The target is a bacterial transcriptional repressor: MNRTHEAQWILDILTDRGQKITTPRQAMAQIIATRTGVFSPNEIIEDATGMDRVTVYRILDLFELLDIIHPVLTHHGEKHYEVHGTAHHHHIVCTGCEKTSCIDCTEKRKKAKGFTQLHHSVVFTGLCEHCSRI

The starting nanobody, numbered sequentially like the target: QVQLVESGGGLVQAGGSLRLSCAASGYANYIRVFGWFRQAPGKEREGVAAMDVKTDSTLYADSVKGRFTISRDKGKNTVYLQMDSLKPEDTATYYCAARYTSSSSAPYDHWGQGTQVTVSS

Co-folded model of the target and the binder:
Amino acid sequence: MNRTHEAQWILDILTDRGQKITTPRQAMAQIIATRTGVFSPNEIIEDATGMDRVTVYRILDLFELLDIIHPVLTHHGEKHYEVHGTAHHHHIVCTGCEKTSCIDCTEKRKKAKGFTQLHHSVVFTGLCEHCSRI
Amino acid sequence: QVQLVESGGGLVQAGGSLRLSCAASGYANYIRVFGWFRQAPGKEREGVAAMDVKTDSTLYADSVKGRFTISRDKGKNTVYLQMDSLKPEDTATYYCAARYTSSSSAPYDHWGQGTQVTVSS
Repeated sequence: MNRTHEAQWILDILTDRGQKITTPRQAMAQIIATRTGVFSPNEIIEDATGMDRVTVYRILDLFELLDIIHPVLTHHGEKHYEVHGTAHHHHIVCTGCEKTSCIDCTEKRKKAKGFTQLHHSVVFTGLCEHCSRI
Repeated sequence: QVQLVESGGGLVQAGGSLRLSCAASGYANYIRVFGWFRQAPGKEREGVAAMDVKTDSTLYADSVKGRFTISRDKGKNTVYLQMDSLKPEDTATYYCAARYTSSSSAPYDHWGQGTQVTVSS
């Protein structure tokens, strides 16, 4: 499928799990589908229009419950997420400006005895070039 | 659901002006970007102008820069396309479109039925 339909898989999960496709949920599905790395609720709130913080957090909670997104770290008291099922990457966060980047994953483990649905997430921290010079 | 209705199309002589309107109804407050598109017979649909309603940033196709202006009425979910110095090559069906994110990689999910603009020589 081309990139112009990336939000549809989220809408399909909502429908399959008996959830109504409300306009705020449709908007969030489109916003979330454009994310390729780690994101915070504040980044989502900044992209959204007409949606207050309470609504954004409620929908993020729903999307986490439905395994559309999953938490990967907590930073300054706020959960950060990535979209489930995207190409797996590790992340690096600048401790000065909070700029993020992706690093390719080299982990090959697919099994652990007694567990299914394995997932791992690795976040590096450091200083970006700009913040290193200050 | 969001509905988009265009109006203001018509027949105009080259060098003339038209103002298109796009009225958004339903849960339109969640729209982040409005776009104007056009399609001439036998041609692919092309983007003409877009506006981010949160930042008021605008974008124009090179072929219409300086001649077309996108604007909006904050009190109403209405977006306009002022078209000046019209040329016969501007003849097309004009569509209003909307999406919920500022990301240009996301599709426009809502489309109007279009309004015809015909520019005579």

Every structure here, and every gain, loss or tie, is computed rather than measured.

## Mutant 1

Problem. What is the predicted binding consequence of K54N/T101G/P107G?

Solution. Decline, and a large one. Binder K54 in CDR2 hydrogen-bonds to the backbone of target I45, E46 and A48. In CDR3, T101 contacts target Q30, I31 and D47, and P107's backbone bonds to Q30. No reliable complex emerges, perhaps because asparagine lacks lysine's reach and the glycines loosen CDR3.

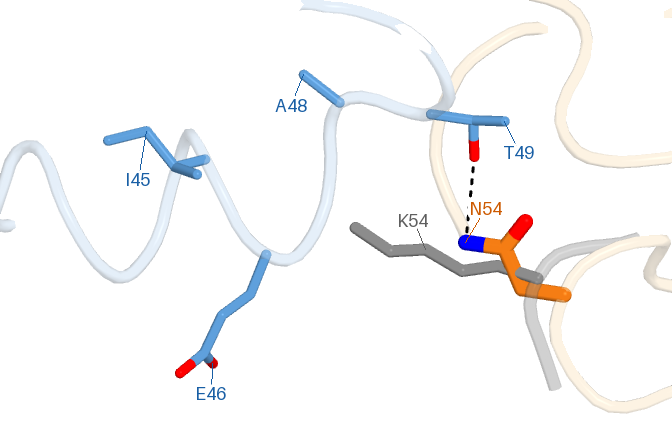
K54N near target I45, E46 and A48, with the old side chain gray, the new orange and target residues blue. Dashes in these pictures mark polar contacts in a single prediction; the discussion ignores those that don't recur across predictions.

## Mutant 2

Problem. Does N29H/R99L/D109T reduce the predicted hold on the target?

Solution. No, it is essentially unaffected. In CDR1, H29 rests against target G50, which N29 only grazed. In CDR3, position 99 still brushes target Q30, and T109 preserves D109's hydrogen bond to it. Neither lost charge seems essential. The starting design stays.

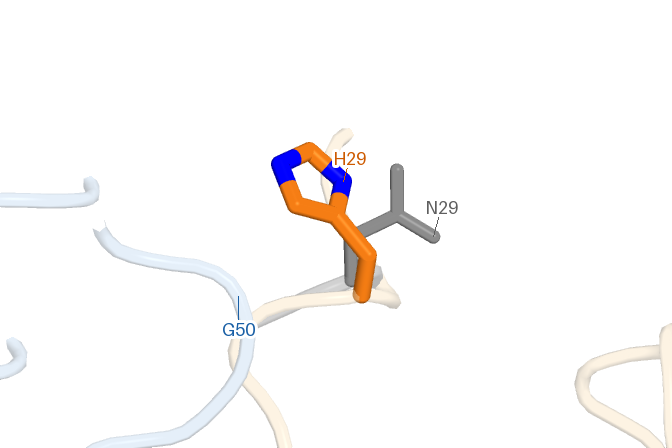
N29H beside target G50.

## Mutant 3

Problem. Would you keep Y27F/Y30F/K54Y or drop it?

Solution. Drop it; predicted binding suffers badly. In CDR1, Y27 lies against target T23, and Y30 against T23, P24, G50 and M51. Both lose their hydroxyls, while K54 loses the amine suited to backbone carbonyls. The mutant cannot be placed confidently, and the culprit is unclear.

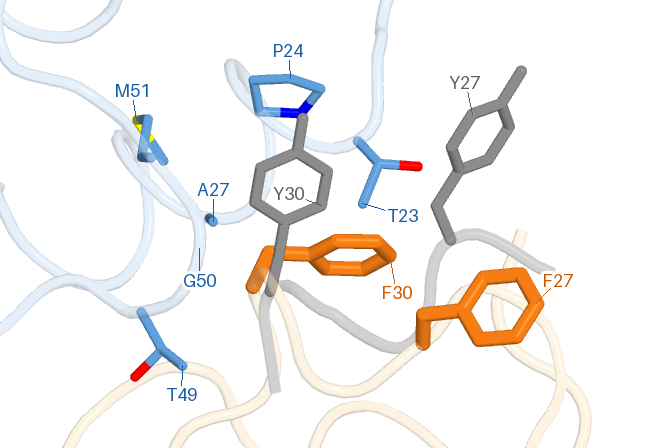
Y27F/Y30F overlaid on the earlier pose, near target T23, P24, G50 and M51.

## Mutant 4

Problem. What would you anticipate from I31G/T101S/S103L?

Solution. A steep predicted decline, with no dependable pose. Binder I31 only skims target T49, but glycine may unsettle CDR1. Serine removes a methyl from T101, which nestles against target Q30 and I31, and leucine replaces the polar S103 beside target T34.

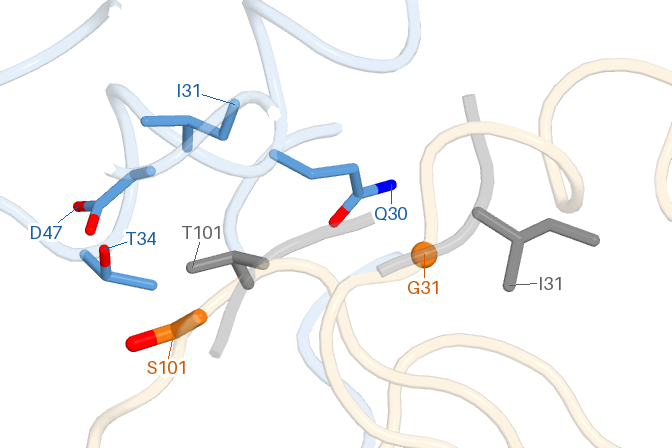
T101S/I31G with target Q30, I31, T34 and D47.

## Mutant 5

Problem. Statement: N29Q/Y100F/P107Q would impair recognition. True?

Solution. Not true; predicted recognition improves, making this the best design so far. F100 covers target T23, Q26, A27 and Q30 as Y100 did, so this helix face apparently needs no hydroxyl. Binder Q107 retains the backbone bond to target Q30, and Q29 remains peripheral. The unchanged contacts leave the gain unexplained.

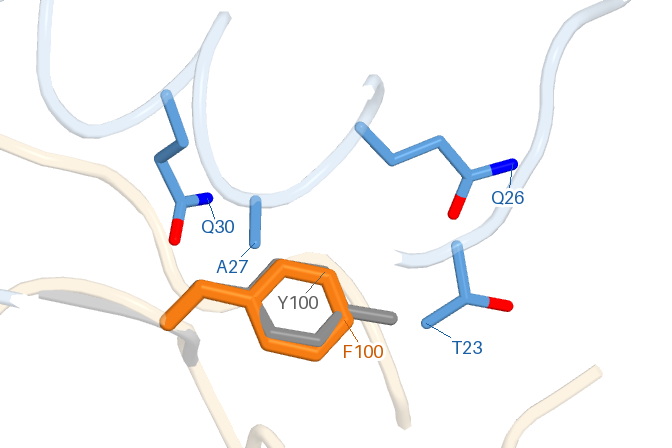
Y100F against target T23, Q26, A27 and Q30.

## Mutant 6

Problem. Sum up the predicted effect of Q29F/S102P/Q107T.

Solution. Decline, a severe one, leaving no credible pose. Binder S102 bonds to target D47 through both backbone and side chain. Proline has neither an amide hydrogen nor a hydroxyl, making it the likeliest cause, though the changes at binder 29 and 107 could contribute.

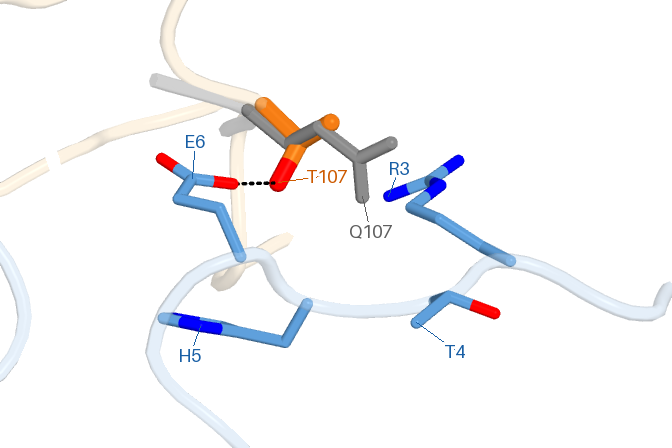
Q107T near target R3, T4, H5 and E6.

## Mutant 7

Problem. Does Q29F/F100Y/S104A loosen the modelled hold?

Solution. Yes, the predicted hold is reduced, although the contacts do not show why. F29 still only grazes target T49 and G50, Y100 covers the same helix face, and binder 104 has no lasting contact before or after. The result fits a preference for F100 without isolating it.

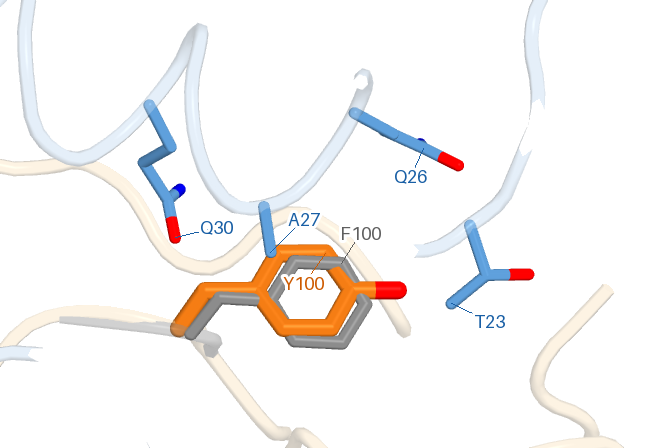
F100Y against target T23, Q26, A27 and Q30.

## Mutant 8

Problem. Keep S102K/S103Q or drop it?

Solution. Keep it; predicted binding improves, and both CDR3 mutations carry forward. K102 gives up serine's side-chain bond to target D47 but retains the backbone bond, lies against D47 and forms a salt bridge with target E46. A long, positive side chain plausibly suits this acidic pair. Q103 continues to touch target T34 and may share the credit.

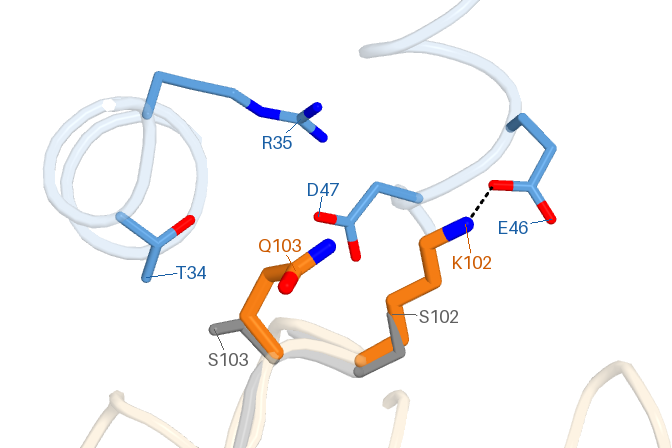
S102K/S103Q with target T34, R35, E46 and D47.

## Mutant 9

Problem. If you tried Y27W/R32G/K54E, what would you expect?

Solution. A large predicted decline, with no convincing complex. Glycine removes binder R32's salt bridge to target D47 and its bonds to the E46 and D47 backbone. E54 probably repels the same acidic patch. These changes obscure any effect of the larger W27 near target T23.

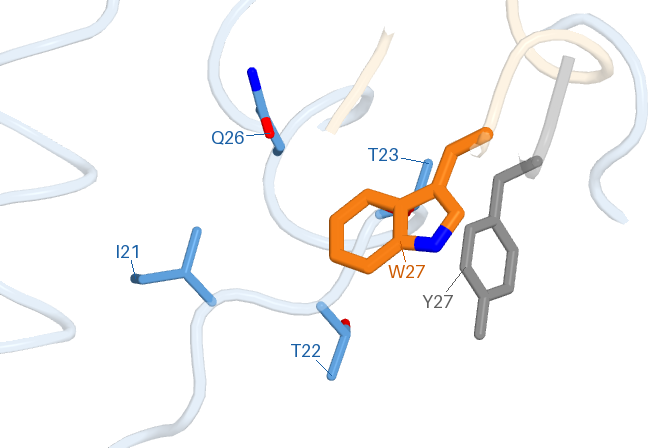
Y27W near target I21, T22, T23 and Q26.

## Mutant 10

Problem. Statement: Q103S/D109T would impair recognition. True?

Solution. True; predicted recognition falls sharply. S103 loses contact with target T34, and T109 loses the hydrogen bond to target Q30. The binder shifts: F100 leaves target T23, Q26 and A27, while binder Y27 moves onto the latter two. Since mutant 2 tolerates D109T, suspicion falls on Q103S, at least alongside K102.

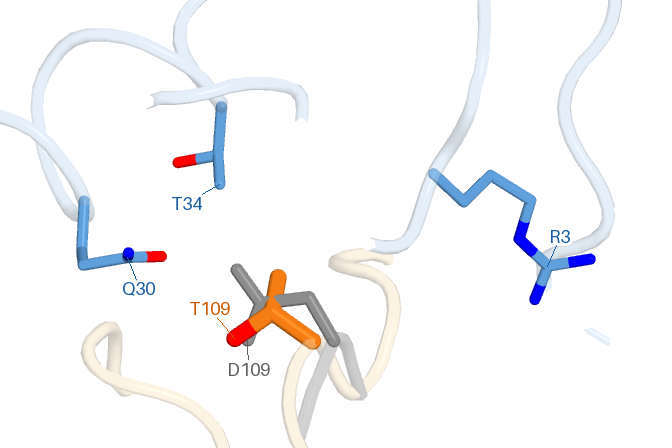
D109T with the old binder overlaid on the new pose, near target R3, Q30 and T34.

## Mutant 11

Problem. Which word describes the predicted binding change from Y30M/R99V/K102Y?

Solution. Decline, by a wide margin, and the pose is uncertain. Methionine replaces binder Y30's broad ring, which spans the target helix and the G50–M51 loop, while Y102 removes the charge that paired with target E46. Either could matter more than the change at the peripheral R99.

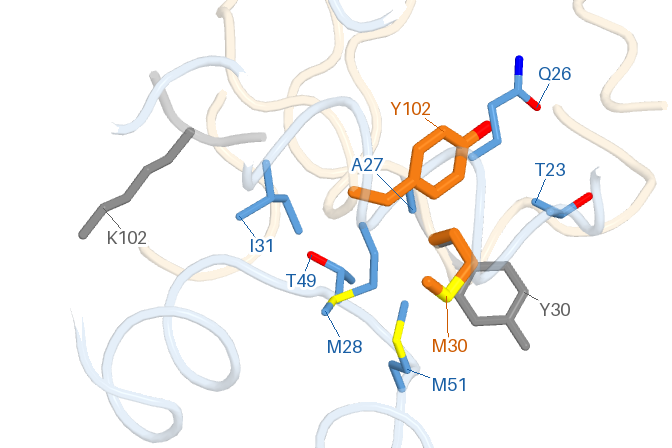
Y30M/K102Y overlaid on the earlier pose, with target T23, A27, I31, T49 and M51.

## Mutant 12

Problem. Does Y27H/F100I/D109N weaken the predicted hold?

Solution. Yes, greatly, and no trustworthy pose remains. Branched isoleucine may cover the target's T23–Q30 helix face less well than F100's flat ring. However, the mutations also alter binder Y27, against target T23, and D109, bonded to target Q30.

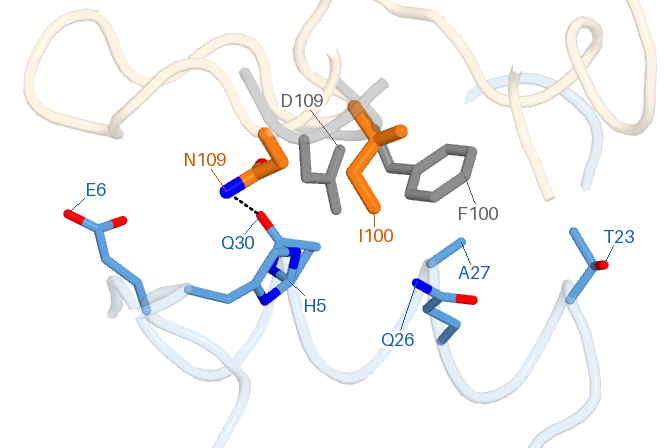
F100I/D109N with target H5, E6, T23, Q26, A27 and Q30.

## Mutant 13

Problem. Would you keep or drop Y27E/D109T?

Solution. Either way; predicted binding hardly shifts. E27 adds a hydrogen bond to target T23, T109 trades its bond to target Q30 for contact with H5, and Q107's backbone reaches target E6. F100's packing and T101's backbone bond at target Q30 are lost, perhaps cancelling the gains. Mutant 8 remains the best design so far.

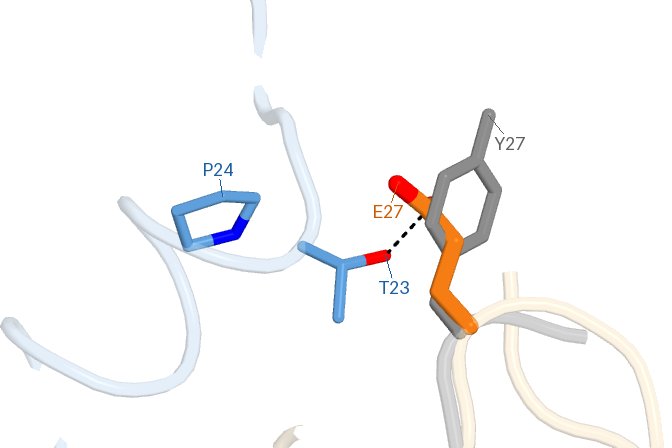
Y27E beside target T23 and P24.

## Mutant 14

Problem. What outcome would you anticipate for Q29F/F100Y/T101S?

Solution. A large predicted decline. F29 and Y100 keep their predecessors' contacts. S101 still touches target I31 and bonds to D47 and Q30, but no longer packs against Q30. The drop exceeds that of the similar mutant 7, suggesting that threonine's methyl matters, although the two have different parents.

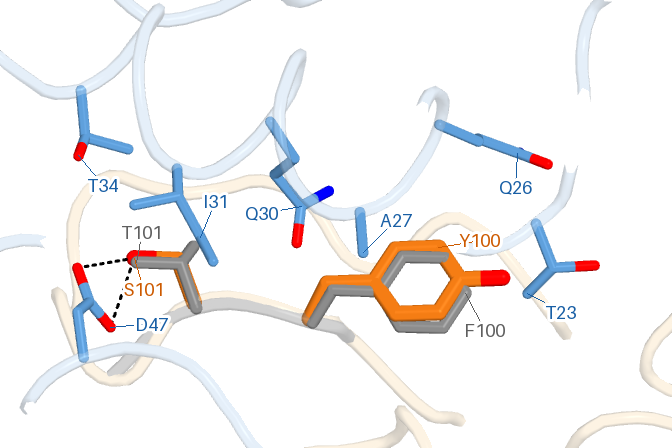
F100Y/T101S with target A27, Q30, I31 and D47.

## Mutant 15

Problem. Statement: Y30A/R32Q/R99K would impair recognition. True?

Solution. True; predicted recognition is far poorer, with no reliable placement. Alanine strips away binder Y30's ring, and neutral Q32 cannot form a salt bridge with target D47. Both look more damaging than the conservative R99K at the interface's edge.

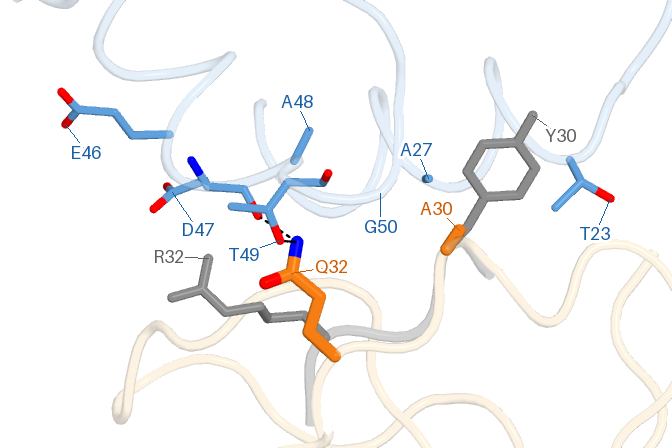
Y30A/R32Q near target T23, E46, D47 and G50.

## Mutant 16

Problem. What does Y27E/I31L/D109T do to predicted binding?

Solution. Improvement, so all three carry forward. E27 hydrogen-bonds to target T23, while T109 now only brushes target Q30 and T101 loses its backbone bond there. The sole difference from mutant 13 is I31L, which therefore earns the credit in this setting. Like isoleucine, L31 merely skims target T49, so its benefit may come indirectly through the shape of CDR1.

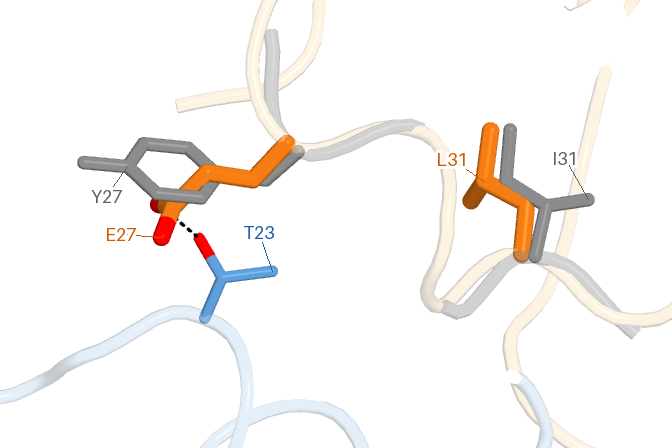
Y27E/I31L, with target T23.

## What the target wants

Mutant 16 is the best design overall, with a confidently modelled interface and much better predicted binding than the start: QVQLVESGGGLVQAGGSLRLSCAASGEAQYLRVFGWFRQAPGKEREGVAAMDVKTDSTLYADSVKGRFTISRDKGKNTVYLQMDSLKPEDTATYYCAARFTKQSSAQYTHWGQGTQVTVSS

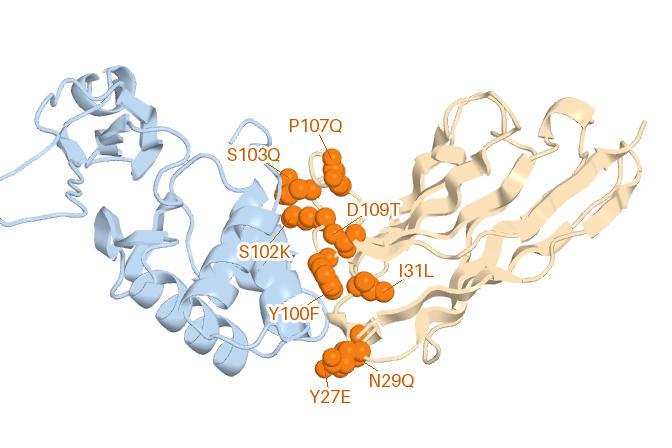
The final complex, with the target pale blue, the binder pale orange and the changed side chains as orange spheres.

Along the target's T23–T34 helix, the predictions favor aromatic rings at binder 30 and 100, with tyrosine at the first and probably phenylalanine at the second. They also favor T101, packed against target Q30 and I31 and bonded to D47, and Q103 against target T34. Binder Q107 bonds to target E6 and Q30.

Around the target's acidic E46 and D47, they favor long, positive side chains at binder 32, 54 and 102. Hydrogen bonds involving the backbone seem the durable feature, since the salt bridges are absent from the final model.

At the edges, binder 27 accepts glutamate, 109 needs no charge, and 31 does better with leucine than isoleucine. The predictions discourage removing the rings or those three positive charges, shortening 101 or 103, and putting proline at 102, though each warning rests on mutants with several changes.